# Substitutions in a minibinder against a Bacteroidota monooxygenase

The target is an antibiotic biosynthesis monooxygenase from Bacteroidota.

Target sequence: MITVKVTYTVQPAFAQQNLENIRRFMKDFREMEGFQYAVYTSADGNTFTHISHHNDAAVQQRVLAVPSFLAFQQQRDASGLTGEPQIEVLHLADAVRPII

Starting binder sequence: HQQQEEEEEEIEQMQEEFVVLMIMIQQAMWRIFRALMKEAGGDPEKRKKIMKARQKLRRMLQKAGQEIMEKFERALRRIRRHHHHQ

All structures and effects described here come from prediction, and no binding was measured.

## Helix 1 against the target's strands and loops

F18Y+R31M is a poorer predicted binder than the starting design, which serves as the template. Both sites lie in the binder's first helix. F18 has no consistent contact with the target, whereas R31 forms a salt bridge with target loop residue E84. Uncharged methionine cannot replace that bridge, which is a plausible cause, but the variant has no reliable modelled position on the target and the two effects cannot be separated.

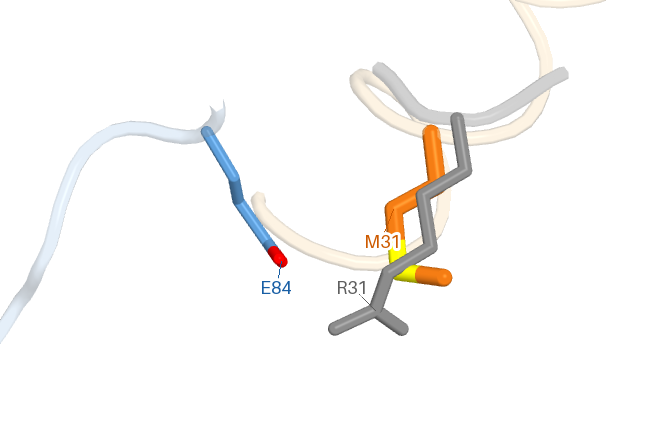
R31M is shown near target E84, with the old side chain in gray, the new one in orange and target residues in blue. The close-ups each come from a single predicted structure, whose polar contacts are dashed; some don't hold up in repeat predictions, and the text doesn't count them.

With V19A+R31F, predicted affinity falls. In the template, V19 of helix 1 sits against target I2 and Q60. Alanine offers less nonpolar surface to these neighbors, and phenylalanine at 31 again removes the charge facing target E84. Either change could explain why the binder's placement becomes uncertain.

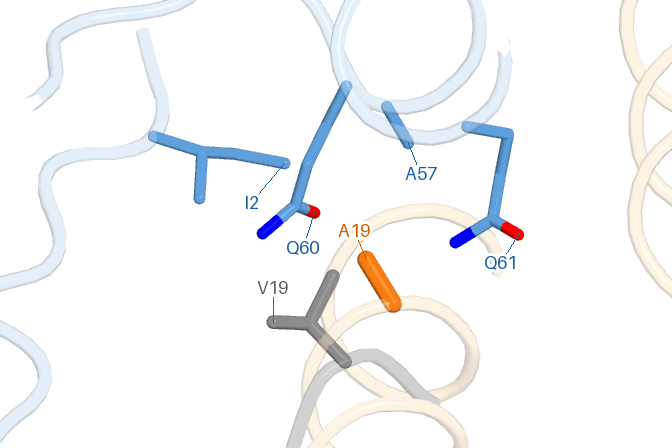
V19A is shown with target I2, A57, Q60 and Q61.

W30M+R34K is predicted to impair binding. The broad ring system of W30, in helix 1, covers target D77, L81, G83, E84 and P85, where a helix gives way to a loop. R34, a turn away, only grazes part of this patch. The variant yields no dependable complex, and the exchange of a flat ring for a thin, flexible methionine is the likelier reason.

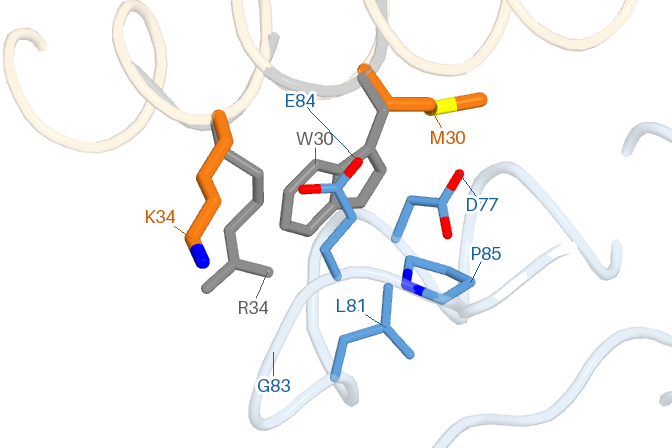
W30M+R34K is laid onto the template's pose, with target D77, L81, G83, E84 and P85.

For E16R+R47F, predicted binding is reduced. E16 in helix 1 hydrogen bonds to target H91, while R47 in helix 2 merely brushes target A78. Arginine at 16 reverses the charge and replaces a hydrogen bond acceptor with a longer donor, which may suit the histidine less well. The new contacts are too uncertain to confirm this.

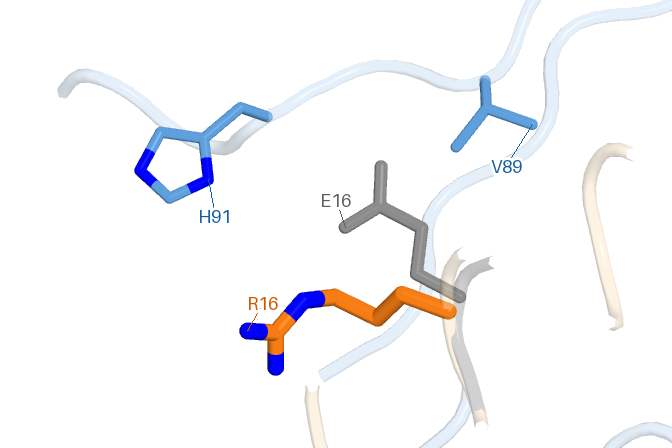
E16R is shown with target V89 and H91.

V19F+R47K is predicted to be damaging. Lysine keeps the positive charge at a peripheral site, so suspicion falls mainly on the phenylalanine, which may be too bulky for valine's place beside target I2 and Q60. No clear binding mode emerges, and the starting design remains the template.

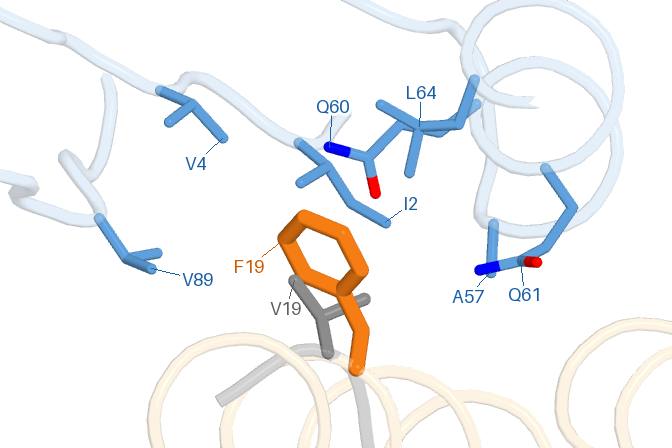
V19F is shown with target I2, V4, A57, Q60, Q61, L64 and V89.

## Helix 2 against the target's helices

R58P+E73M is predicted to improve binding and becomes the template. Binder R58 has hydrogen bonds to target Q73 and the backbone of target L70, along with a salt bridge to target D77. Proline gives these up and only skims L70. Farther along helix 2, binder E73 lies against target A58 and close to the like charge of target D56. Methionine touches both lightly and carries no charge.

Elsewhere, binder Q15 gains a hydrogen bond to the backbone of target A57, V19 meets that same alanine, and F18 reaches target Q61. Binder F33 loses target D77 and A78, and R54 loses its salt bridge to D77. Relief of charge repulsion may outweigh the losses, especially as proline usually strains a helix, but neither substitution is tested alone.

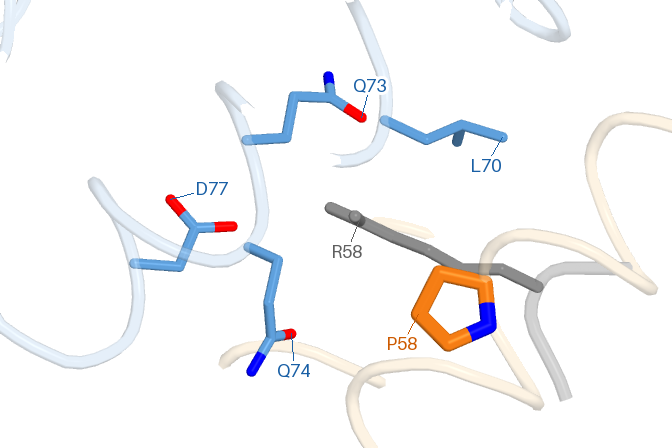
R58P is shown with target L70, Q73, Q74 and D77.

E70D makes predicted affinity fall sharply. In the template, this helix 2 glutamate forms a salt bridge with target R62. Aspartate keeps the charge but is one methylene shorter and less favorable in a helix, and the binder no longer settles into a credible position. Because the substitution comes alone, it shows that charge is not enough here. Reach probably matters too.

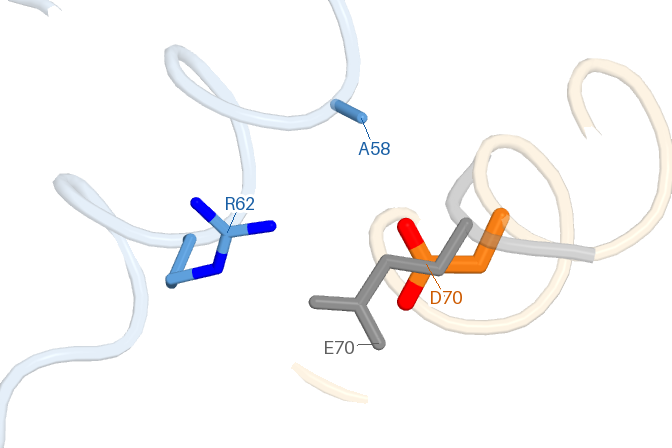
E70D is laid onto the template's pose, with target A58 and R62.

## The contact faces of both helices

I23M+M51Q is a much poorer predicted binder. I23 in helix 1 rests against I87 on a target strand, and M51 in helix 2 lies against target A78. One substitution trades a compact, branched side chain for a flexible one, and the other makes a nonpolar contact polar. Both could loosen the fit, but the modelled complex is too uncertain to say which does.

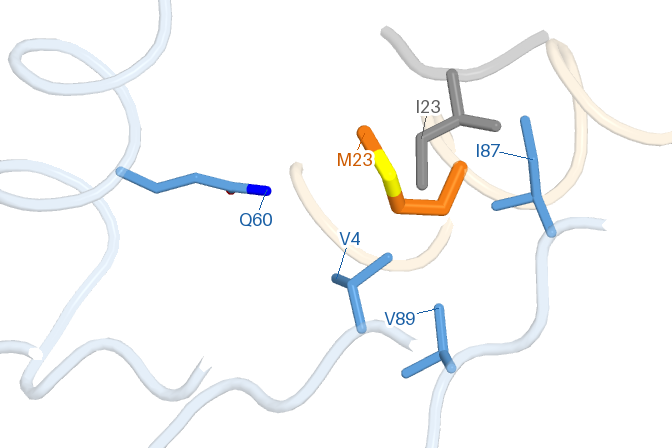
I23M is shown with target V4, Q60, I87 and V89.

Predicted binding is greatly reduced with E16R+V19H. In the current template, E16 lies along target V89 and H91 and hydrogen bonds to the latter, while V19 nestles among target I2, A57 and Q60. The variant reverses the charge at the first site and puts a larger, polar ring at the second. As with earlier changes to these residues, no trustworthy placement results.

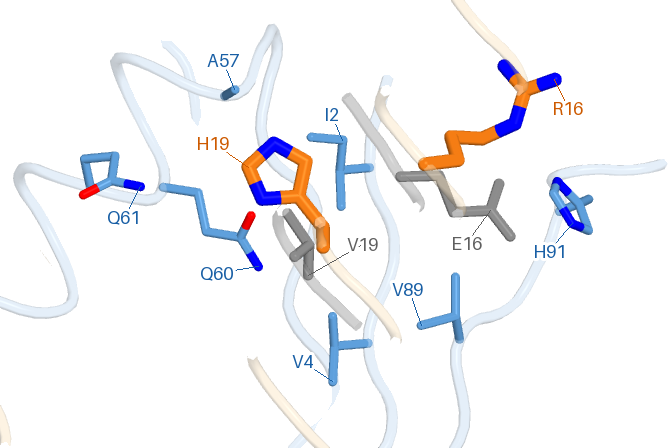
E16R+V19H is shown with target I2, V4, A57, Q60, Q61, V89 and H91.

W30L+Q66V is predicted to be highly damaging. Leucine is unlikely to span the patch of target D77, L81, G83 and E84 that W30 covers. In helix 2, Q66 extends over target Q61, R62 and A65, and valine is shorter and less suited to a helix. Both sites lose reach, which may be why the binder's position is left unresolved.

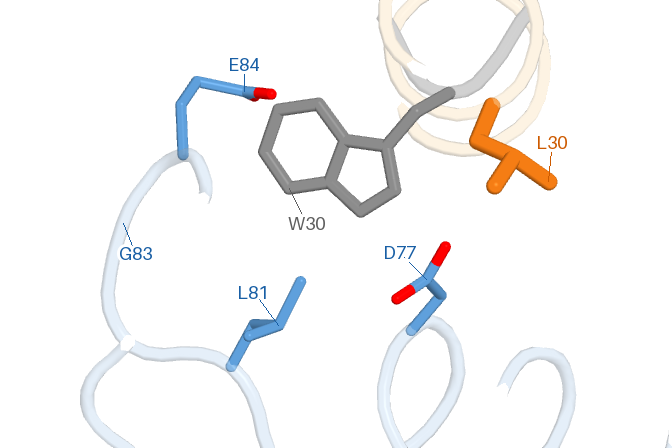
W30L is shown with target D77, L81, G83 and E84.

W30F+Q62M is predicted to impair binding severely, and here the new contacts can be read. F30 keeps target D77 but leaves loop residues L81, G83 and E84 for Q73 and Q74 on the target helix. Binder Q62, in helix 2, contacts target L64, A65 and L70, whereas methionine keeps only L64.

Other contacts shift as well: binder E16 moves from lying against target H91 to target I2, and Q26 gains a hydrogen bond to target Q73. Even an aromatic replacement seems unable to hold the loop as tryptophan does, though Q62M may share the blame. The template still carries only R58P+E73M.

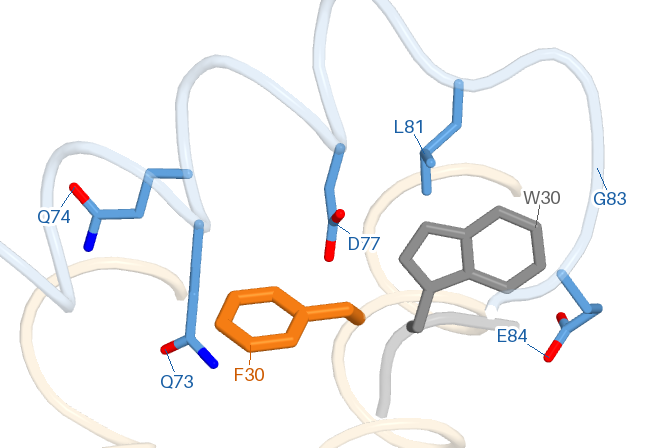
W30F is shown with target Q73, Q74, D77, L81, G83 and E84.

## The middle of helix 2 and its neighbors

With P58Y, predicted affinity rises, and the tyrosine is carried forward. Like the proline, it makes only glancing contact with target L70, now also with target Q73. Binder F33 regains target D77 and A78, and the backbone of M51 hydrogen bonds to target Q74, while R54 leaves target A78. Tyrosine's own contacts explain little. Removing proline may instead let helix 2 adopt a more regular shape that seats the surrounding residues better.

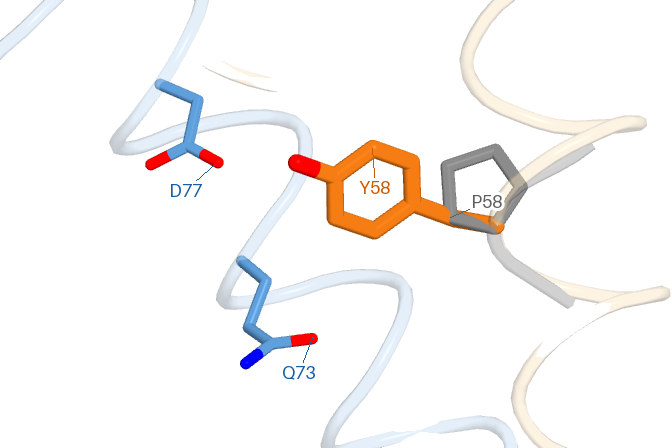
P58Y is shown with target Q73 and D77.

M69F+E70Q is a poorer predicted binder. Binder M69 lies across target A57 and A58, but the rigid phenylalanine reaches only A57. Glutamine at 70 has glutamate's length without its charge, and the salt bridge to target R62 disappears with no lasting contact in its place. Binder Q66 also loses target R62 and A65, and binder Q62 loses target L70. Together with E70D, this suggests that position 70 needs both length and charge, although M69F may contribute.

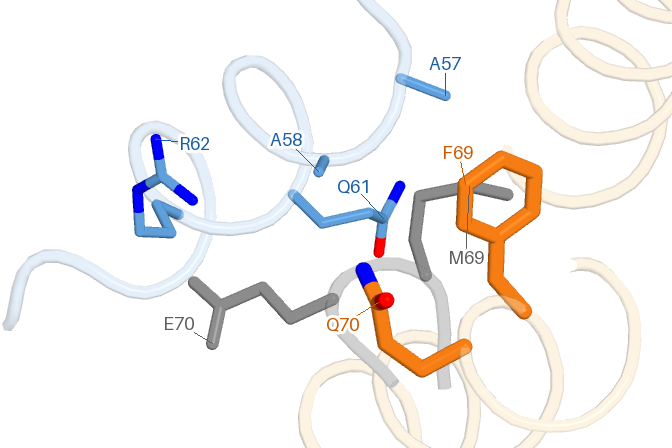
M69F+E70Q is shown with target A57, A58, Q61 and R62.

M22Y+G65Y is predicted to reduce binding markedly. M22 in helix 1 leans on target Q61, which G65 in helix 2 only just reaches. The variant thus brings two large rings toward the same target residue, one where there was no side chain at all. Crowding is a reasonable inference, though there is no well-defined complex to check it against.

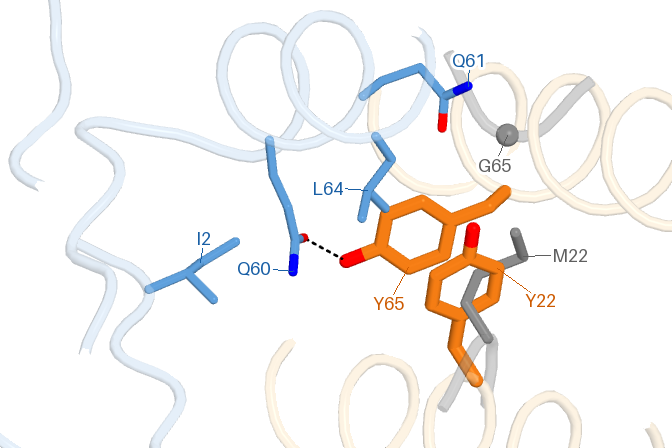
M22Y+G65Y is shown with target I2, Q60, Q61 and L64.

For M51Q+Q66E, predicted affinity falls. Q51 still touches target A78, but the backbone hydrogen bond to target Q74 is gone. E66 keeps glutamine's contacts with target Q61, R62 and A65 without forming a salt bridge to the arginine. In helix 1, E12 gains a hydrogen bond to the backbone of target M1, but Q27 loses its hydrogen bonds to target E84 and the P85 backbone, and W30 loses P85. A weaker hold on that loop may account for the result, and neither substitution is kept.

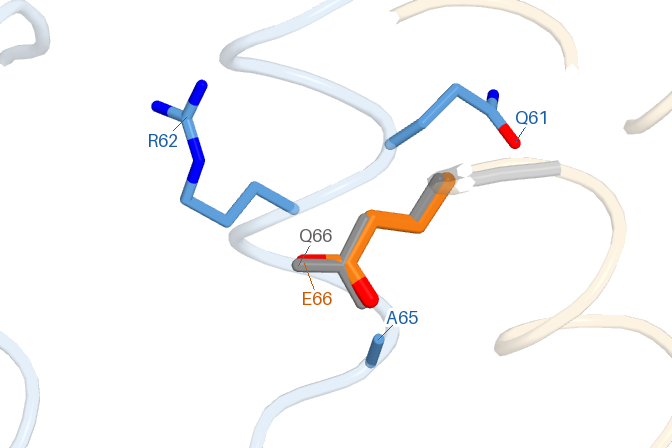
Q66E is shown with target Q61, R62 and A65.

## The target's N terminus and the helix around Q60

E12Q+Q62A is predicted to be advantageous and becomes the template. E12, early in helix 1, has no persistent target contact, whereas glutamine hydrogen bonds to the backbone of target M1. Alanine at binder position 62 gives up target L64 but stays against A65 and L70.

Binder M69 gains target Q61 and M73 settles against target D56, while E16 loses target V89 and F33 loses target D77 and A78. A small, helix-favoring alanine may let helix 2 sit closer while Q12 secures the edge of the interface, but the credit cannot be divided between them.

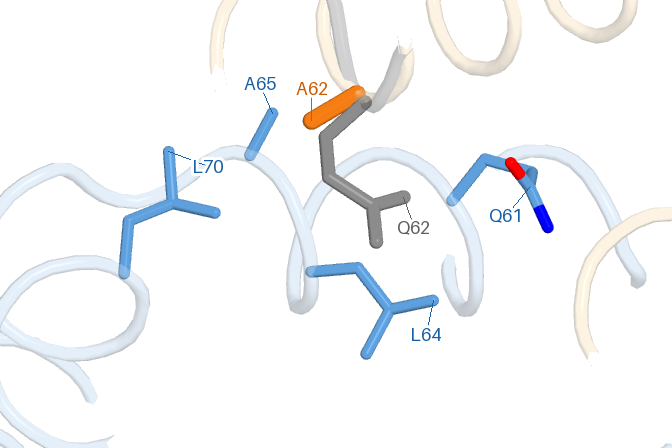
Q62A is shown with target Q61, L64, A65 and L70.

With V19T, predicted binding is reduced, so the template keeps valine. Threonine has nearly the same shape, with a hydroxyl in place of a methyl group. It stays against target I2 and forms a hydrogen bond to target Q60, but loses valine's close fit with A57 and Q60. The new bond apparently does not repay the cost of putting a polar group here. With the alanine, phenylalanine and histidine variants, this points to a site that selects for both size and nonpolar character.

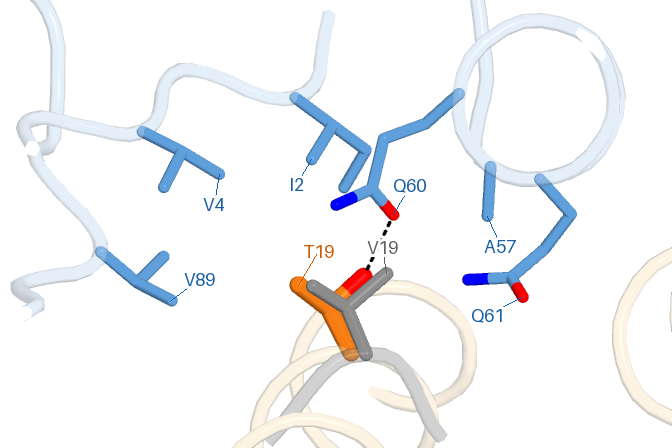
V19T is shown with target I2, V4, A57, Q60, Q61 and V89.

## What the predictions favor

The best design carries E12Q+R58Y+Q62A+E73M relative to the start. It is a far better predicted binder, and its interface is modelled with confidence.

Final binder sequence: HQQQEEEEEEIQQMQEEFVVLMIMIQQAMWRIFRALMKEAGGDPEKRKKIMKARQKLYRMLAKAGQEIMEKFMRALRRIRRHHHHQ

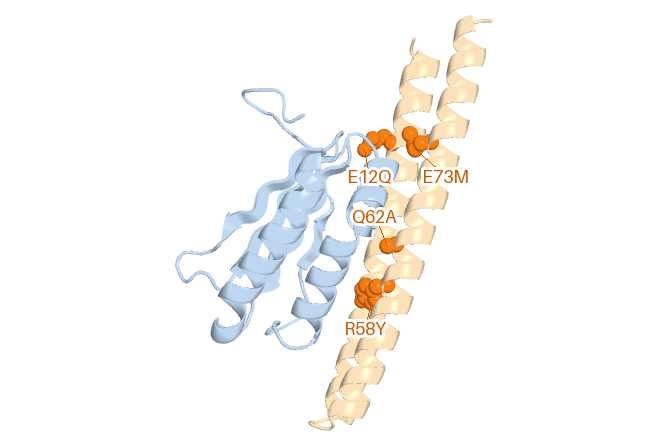
The final complex is shown with the target in pale blue, the binder in pale orange and the side chains that differ from the start as orange spheres.

On helix 1, the predictions favor a compact nonpolar valine at 19, facing target I2, A57 and Q60, and tryptophan at 30, spanning target D77 and the L81 to P85 loop. Around them, I23 meets target I87, F18 and M22 meet target Q61, and polar residues make specific pairings: Q12 and Q15 with the target backbone at M1 and A57, E16 with target H91, and Q27 and R31 with target E84. Apart from valine 19, the support for these choices comes from paired substitutions or contacts alone.

On helix 2, the clearest preferences are glutamate at 70, long and charged enough to pair with target R62, and tyrosine over proline at 58. The best design also has a small alanine at 62 against target A65 and L70, glutamine at 66 over target R62 and A65, and methionines at 51, 69 and 73 against target A78, A57 and D56, respectively. Its R54 forms a salt bridge with target D77.

The predictions argue against shrinking W30, changing the size or polarity of V19, shortening or neutralizing E70, and removing the charges of E16 or R31. They also suggest avoiding bulky rings crowded around target Q61 and an acidic side chain next to target D56.